Target, the ATP-dependent Clp protease adapter protein ClpS: MHRDLHMMSDRSEDDGDTSILTATKPKTKRPPLYKVLLLNDDFTPMEFVVHVLERFFGLNHAQAFEIMLTVHKKGVAVVGVFSHEIAETKVAQVMDFARRHQHPLQCTMEKEE

Starting design, a 63-residue minibinder: MSFLYILVSREVAKEIEEIENLKEEYYWIVFPKKGKPGEPEFVESDKPFTVEQVKEIIKEALQ

Folding the sequences together gives this model.
Amino acid sequence: MHRDLHMMSDRSEDDGDTSILTATKPKTKRPPLYKVLLLNDDFTPMEFVVHVLERFFGLNHAQAFEIMLTVHKKGVAVVGVFSHEIAETKVAQVMDFARRHQHPLQCTMEKEE
Amino acid sequence: MSFLYILVSREVAKEIEEIENLKEEYYWIVFPKKGKPGEPEFVESDKPFTVEQVKEIIKEALQ
């Protein structure tokens, strides 16, 4: 077993530290992906939406603010893309977090085709 | 906005996404990156990334 298996296929000299295999199409068989969507409502504070985006979707503040504005202006925005199980968990986490803070924020998911 | 897709093991996905229970062997984790909109990048390895490696990839993508 190669415990420190190197992540290189395109060849470089970066061996054992950080390896990045970048492509425009994945070569590994991938499961179907799901978009996670956030929906606008008139009651959830904008600051809460930004916080949700930062906490659960790994966005920095500027990115989260822009997506919050998209939700506000267009009624819906894609906030992340995940494997089925991760998407389900993210939706549940956001919904639970919002309800615990007494906000009606809605989060859904749909299969990416 | 451009997106970076990283293929990671279950154990790495649990740590990065802070999820306790996951059933699949591998997951795509998605992050925004700097770059022109609509041009996704997919990052894979024949060997599982460690948490440290994924964090470094994300750090580079956010710069």
């Amino acid at each position: 077993m190669h415990r420190d298996l190197h992540m290189m296929s395109d060849r470089s000299e970066d061996d054992g530290d950080t390896s990045i295999l970048t492509a425009t199409k994945p070569k590994t068989k991938r499961p179907p992906l799901y978009k996670v969507l956030l929906l606008n409502d008139d009651f959830t504070p904008m600051e809460f939406v930004v916080h949700v985006l930062e906490r659960f979707f790994g966005l920095n503040h500027a990115q989260a603010f822009e997506i919050m504005l998209t939700v506000h202006k267009k009624g819906v925005a894609v906030v992340g893309v995940f494997s089925h199980e991760i998407a389900e968990t993210k939706v549940a986490q956001v919904m639970d977090f919002a309800r615990r803070h007494q906000h009606p924020l809605q989060c859904t998911m749909e299969k990416e085709e | 906005m451009s997106f970076l897709y990283i293929l990671v093991s279950r154990e790495v996905a649990k740590e990065i996404e802070e999820i306790e229970n996951l059933k699949e062997e591998y997951y795509w984790i998605v992050f925004p990156k700097k770059g022109k909109p609509g041009e996704p990048e997919f990052v894979e390895s024949d060997k599982p990334f460690t948490v440290e490696q994924v964090k470094e990839i994300i750090k580079e993508a956010l710069q």

The site has two main parts. An extended stretch of ClpS, from L21 to T28, pairs with the binder's third strand. A ClpS helix carrying E85, I86, T89 and K90 meets the binder's first helix, the following loop and the second strand, with target L33 and V81 also in contact with the binder. All structures and effects described here are computed, and none is measured in a laboratory. Each design is compared with the parent sequence, the best design up to that point.

## Design 1: E17V

The E17V variant is predicted to bind ClpS less avidly than the parent sequence. Binder E17, in the first helix, lies against target I86 and forms a salt bridge with K90. With valine, the binder cannot be placed reliably, plausibly because a short, neutral side chain cannot pair with the lysine. The swap is dropped.

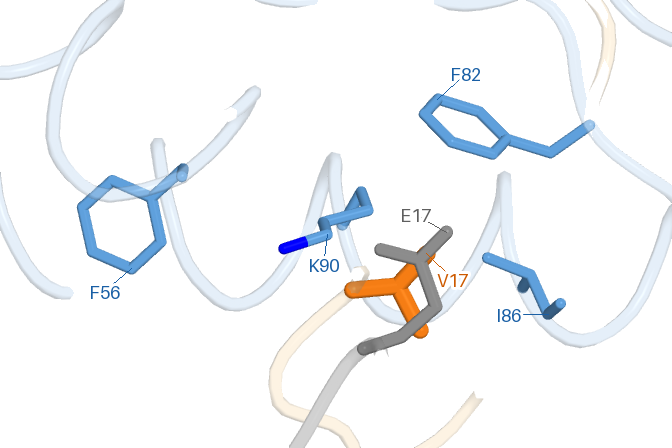
E17V, with the old side chain in gray, the new one in orange and target F56, F82, I86 and K90 in blue. Dashes in these pictures mark polar contacts in a single prediction; the description keeps to bonds found in a majority of the models.

## Design 2: E17D, L22F, F42I

With E17D, L22F and F42I in place, the binder is predicted to underperform the parent sequence. In the parent, E17 pairs with target K90, loop residue L22 contacts E85, and third-strand F42 covers T24 through P26. The variant has no dependable placement. A shorter acid at 17 or the missing ring at 42 could contribute, but the swaps are not separated.

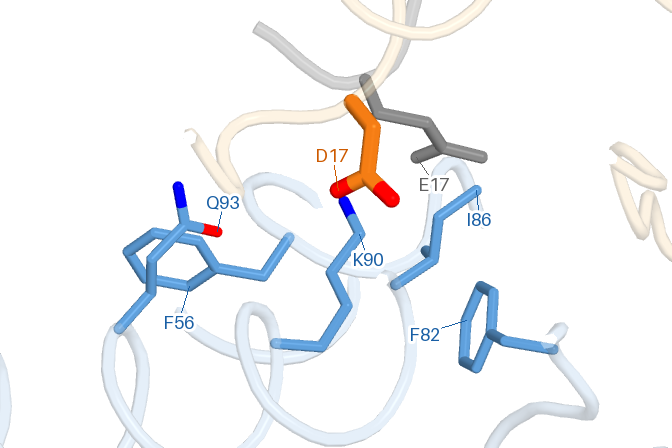
E17D, overlaid on the parent pose, near target F82, I86, K90 and Q93.

## Design 3: A13F, E24Y, E44D

The variant assessed here carries A13F, E24Y and E44D, and its predicted binding is weaker than that of the parent sequence. Helix residue A13 has no lasting contact, and loop residue E24 sits near the like-charged target E85. Third-strand E44 hydrogen-bonds to target L21, K27 and T28. Any relief of repulsion at 24 seems outweighed, although the modelled complex is too uncertain to show how.

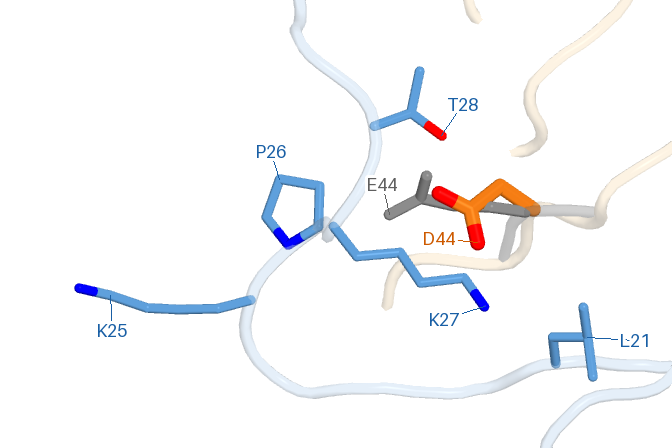
E44D, overlaid on the parent pose, with target L21 and K25 through T28.

## Design 4: L7K, V43I

In the presence of L7K and V43I, modelled binding appears diminished. First-strand L7 rests against target T28 in the parent, while third-strand V43 grazes I20, L21 and T22. The variant settles into no clear arrangement, so the loss cannot be traced to either swap.

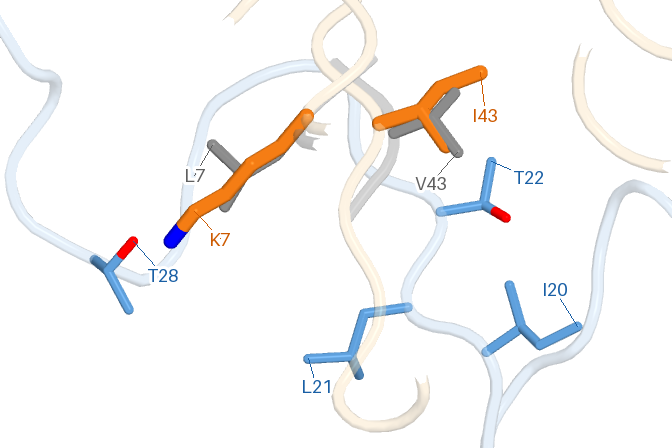
V43I and L7K with target I20, L21, T22 and T28.

## Design 5: V30G, V43I, F49L

Consider V30G, V43I and F49L. Together they are predicted to help binding, and all three enter the parent sequence. Second-strand V30 rests against target V81, whereas G30 forms a backbone hydrogen bond with it. Neither I43 nor loop residue L49 holds a steady contact here.

Elsewhere, binder W28 gains a backbone pairing with target S83, E18 a salt bridge with target R55, and L62 a backbone hydrogen bond to target N60. Removing the side chain at 30 may let the strands approach closely enough to pair, though glycine is not tested alone.

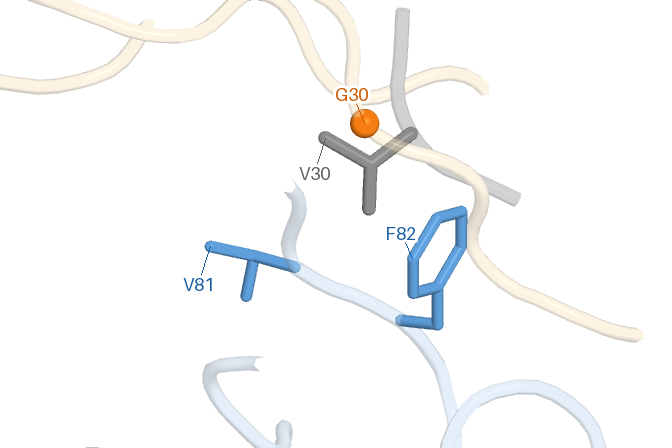
V30G beside target V81 and F82.

## Design 6: E44I

The E44I variant is expected to bind less avidly than the parent sequence. In this parent, E44 only brushes target P26. I44 pairs with the backbone of target L21, and binder S45 gains a hydrogen bond to target S19. These added contacts do not explain the decline.

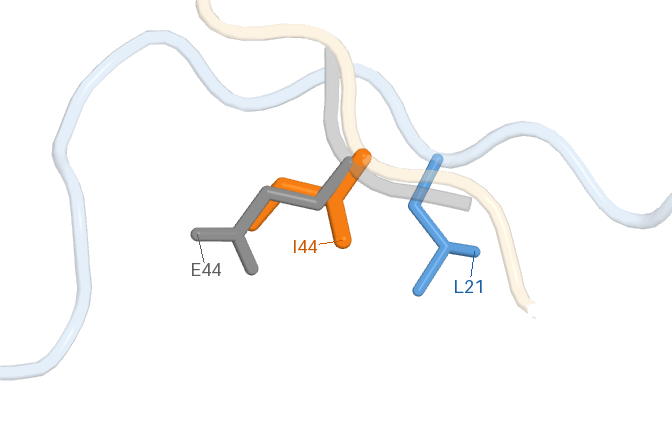
E44I near target L21, with the parent overlaid on the new pose.

## Design 7: G30L

With G30L in place, the binder is predicted to fall far short of the parent sequence. The backbone bond from G30 to target V81 gives way to an unresolved binding mode. Leucine probably crowds the strand pairing, consistent with the absence of that bond when valine occupies this position.

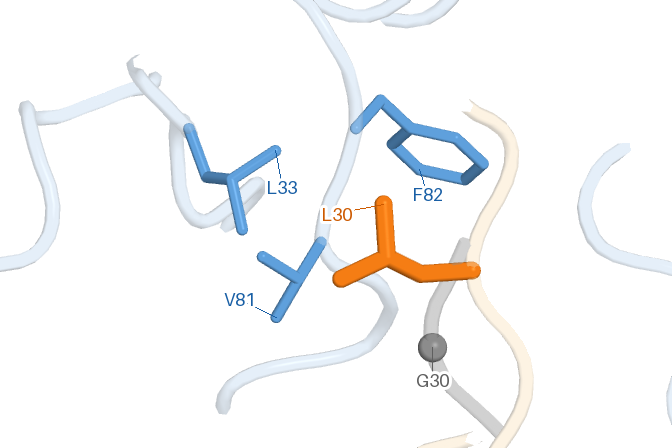
G30L with target L33, V81 and F82.

## Design 8: A13P

The swap assessed here is A13P, and computed binding is far weaker than that of the parent sequence. Binder A13 makes only glancing contact with target I86, and the variant cannot be positioned with confidence. Proline lacks a backbone amide hydrogen and may distort the first helix, which also carries E17.

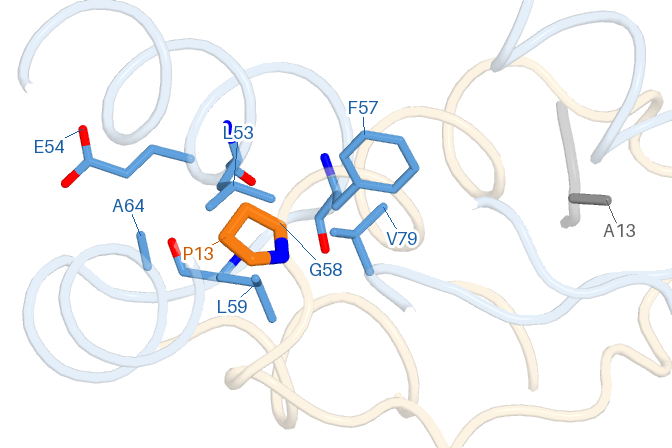
A13P, overlaid on the parent pose, with target residues including L53, E54, F57 and L59.

## Design 9: Y5F

With Y5F present, predicted binding appears reduced. Both rings, on the first strand, contact target L33 and V81. Binder E17 gains a contact with target F82, but the links from E18 to target R55 and from L62 to target N60 disappear. The tyrosine hydroxyl therefore seems to contribute something that ring packing alone does not.

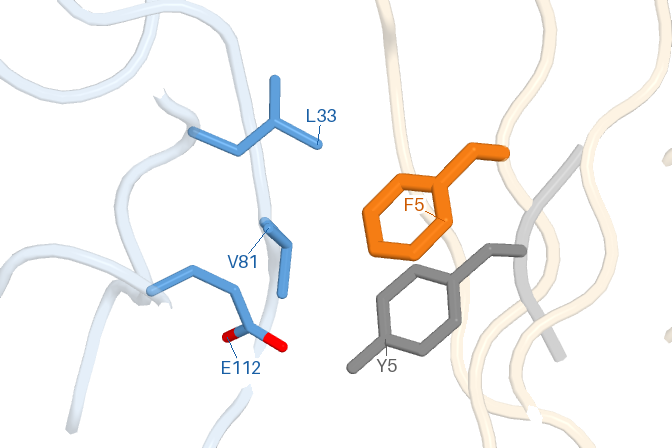
Y5F with target L33, V81 and E112.

## Design 10: P48E

The next swap is P48E. It is predicted to hurt binding. Loop residue P48 skims target T18, while E48 has no persistent partner. So small a contact change explains little, and lost loop rigidity is one possible cause.

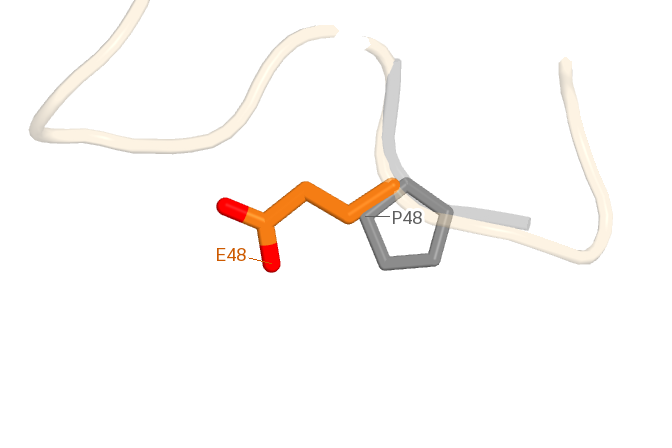
P48E, with the parent overlaid on the new pose and no target residue close enough to draw.

## Design 11: P37K, K47E

The variant with P37K and K47E is predicted to bind more avidly than the parent sequence, and both swaps are kept. Loop position 37 has no steady target contact before or after, and loop position 47 gives up faint contacts with target T18 and T22. Binder P32 newly rests against target Q63. The benefit appears indirect and cannot be assigned to one swap.

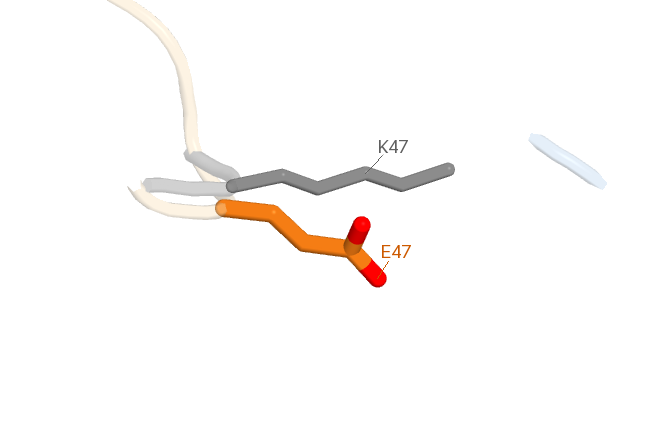
K47E, with the parent overlaid on the new pose and no target residue within drawing range.

## Design 12: E18Q, D46G, L62F

Carrying E18Q, D46G and L62F, the binder is predicted to underperform the parent sequence by a wide margin. In the loops, neutral Q18 loses the salt bridge to target R55, and G46 loses the aspartate's contact with S19 and hydrogen bond to T22. In the second helix, F62 meets target Q63 instead of L59 and N60. The binder shifts and its P32 leaves Q63. Any of these losses could contribute.

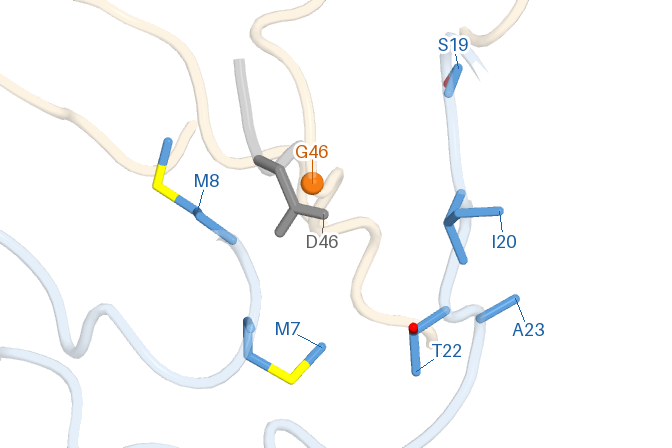
D46G with target residues including S19, I20, T22 and A23.

## Design 13: L7Y, E18G

Here L7Y and E18G are assessed, and modelled binding is much weaker than that of the parent sequence. Binder L7 has no stable contact in this parent, and Y7 only grazes target T28. G18 cannot form the salt bridge to target R55, and binder L62 loses its bond to N60. Together with design 12, this suggests that the charge at 18 matters, although neither design isolates it.

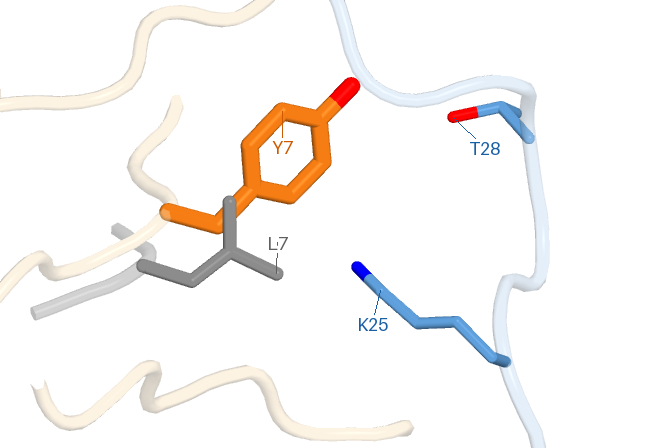
L7Y near target K25 and T28.

## Design 14: S9P

In the presence of S9P, computed binding appears greatly diminished. Neither residue at this first-strand position steadily engages ClpS, yet the binder shifts. Its E17 gains contact with target I86, E24 moves away from target E85, and P32 loses target Q63. Proline may act indirectly by straining the binder's backbone.

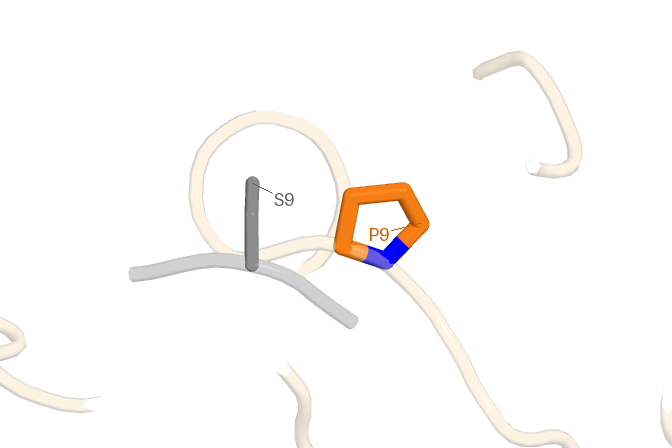
S9P, with no target residue near enough to show.

## Design 15: S9P, E25D

Now take S9P together with E25D. The pair is expected to hurt binding relative to the parent sequence, though less severely than S9P alone. Neither position 9 nor loop position 25 has a lasting target contact before or after. Aspartate may partly offset the proline, but the contacts offer no explanation.

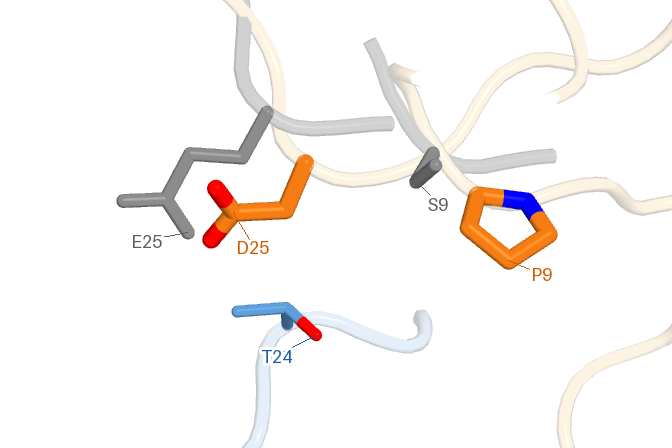
E25D and S9P with target T24.

## Design 16: L7K

The L7K variant is expected to bind more avidly than the parent sequence, and the swap is carried forward. Neither leucine nor lysine holds a steady target contact, leaving the gain unexplained. The same swap accompanies a loss in design 4, where it comes with V43I and the parent's L7 still contacts target T28. Its effect may thus depend on the surrounding sequence.

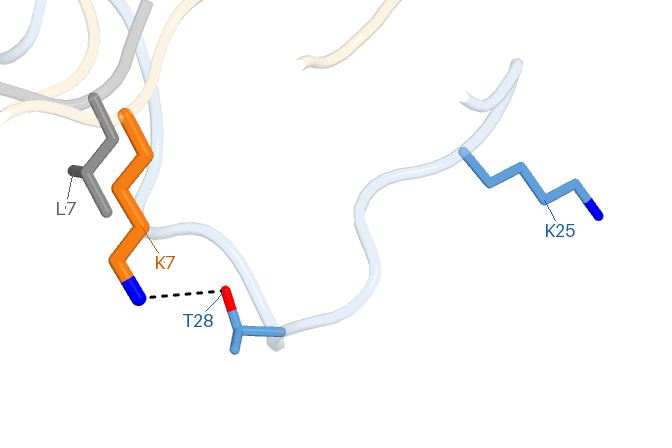
L7K near target K25 and T28.

## Design 17: F42Q, I43W

With F42Q and I43W in place, the binder is predicted to perform far below the parent sequence. Binder F42 pairs with the backbone of target A23 and lies across T24, K25 and P26, while I43 brushes I20 through T22. In the shifted variant, Q42 only skims target N60 and Q63, W43 has no steady partner, and L62 loses its bond to N60. Loss of this third-strand anchor is a likely cause, and either swap could be responsible.

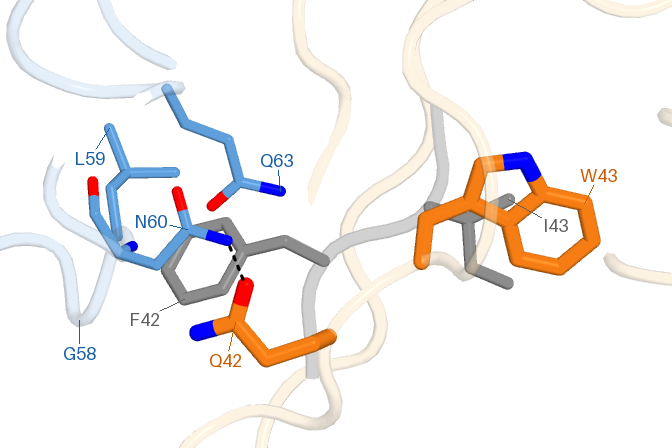
F42Q and I43W with target G58, L59, N60 and Q63, the parent overlaid on the new pose.

## Final design and target preferences

Design 16 is the best overall and is predicted to bind far better than the starting design, with a confidently modelled interface. It carries L7K, V30G, P37K, V43I, K47E and F49L.

Final sequence: MSFLYIKVSREVAKEIEEIENLKEEYYWIGFPKKGKKGEPEFIESDEPLTVEQVKEIIKEALQ

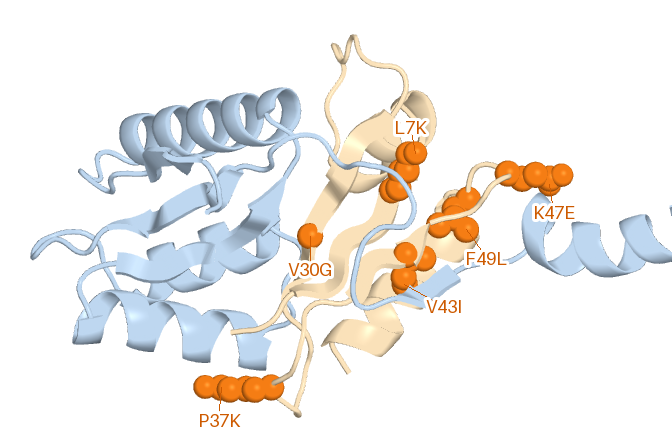
The final complex, with ClpS in pale blue, the binder in pale orange and side chains that differ from the start as orange spheres.

The predictions favor a binder that pairs its backbone with ClpS in two places. Binder W28 and G30 bond to target S83 and V81, with glycine the preferred residue among those tried at 30. Binder F42 and E44 bond to target A23 and L21, and the better designs retain the aromatic ring at 42 and glutamate at 44.

Around these strands, the models favor glutamates at binder positions 17 and 18, facing target K90 and R55. They also favor tyrosine at 5, which contacts target L33 and V81 and hydrogen-bonds to E112 in the final complex. Binder I19 and Y27 lie against the target helix, but no alternatives to them are tested.

The predictions argue against bulk at 30, proline at 9 or 13, and glutamate in place of P48. They also disfavor removing the hydroxyl at 5 or the acid at 17 or 44 and, on the evidence of combined swaps only, the acid at 18 or the ring at 42.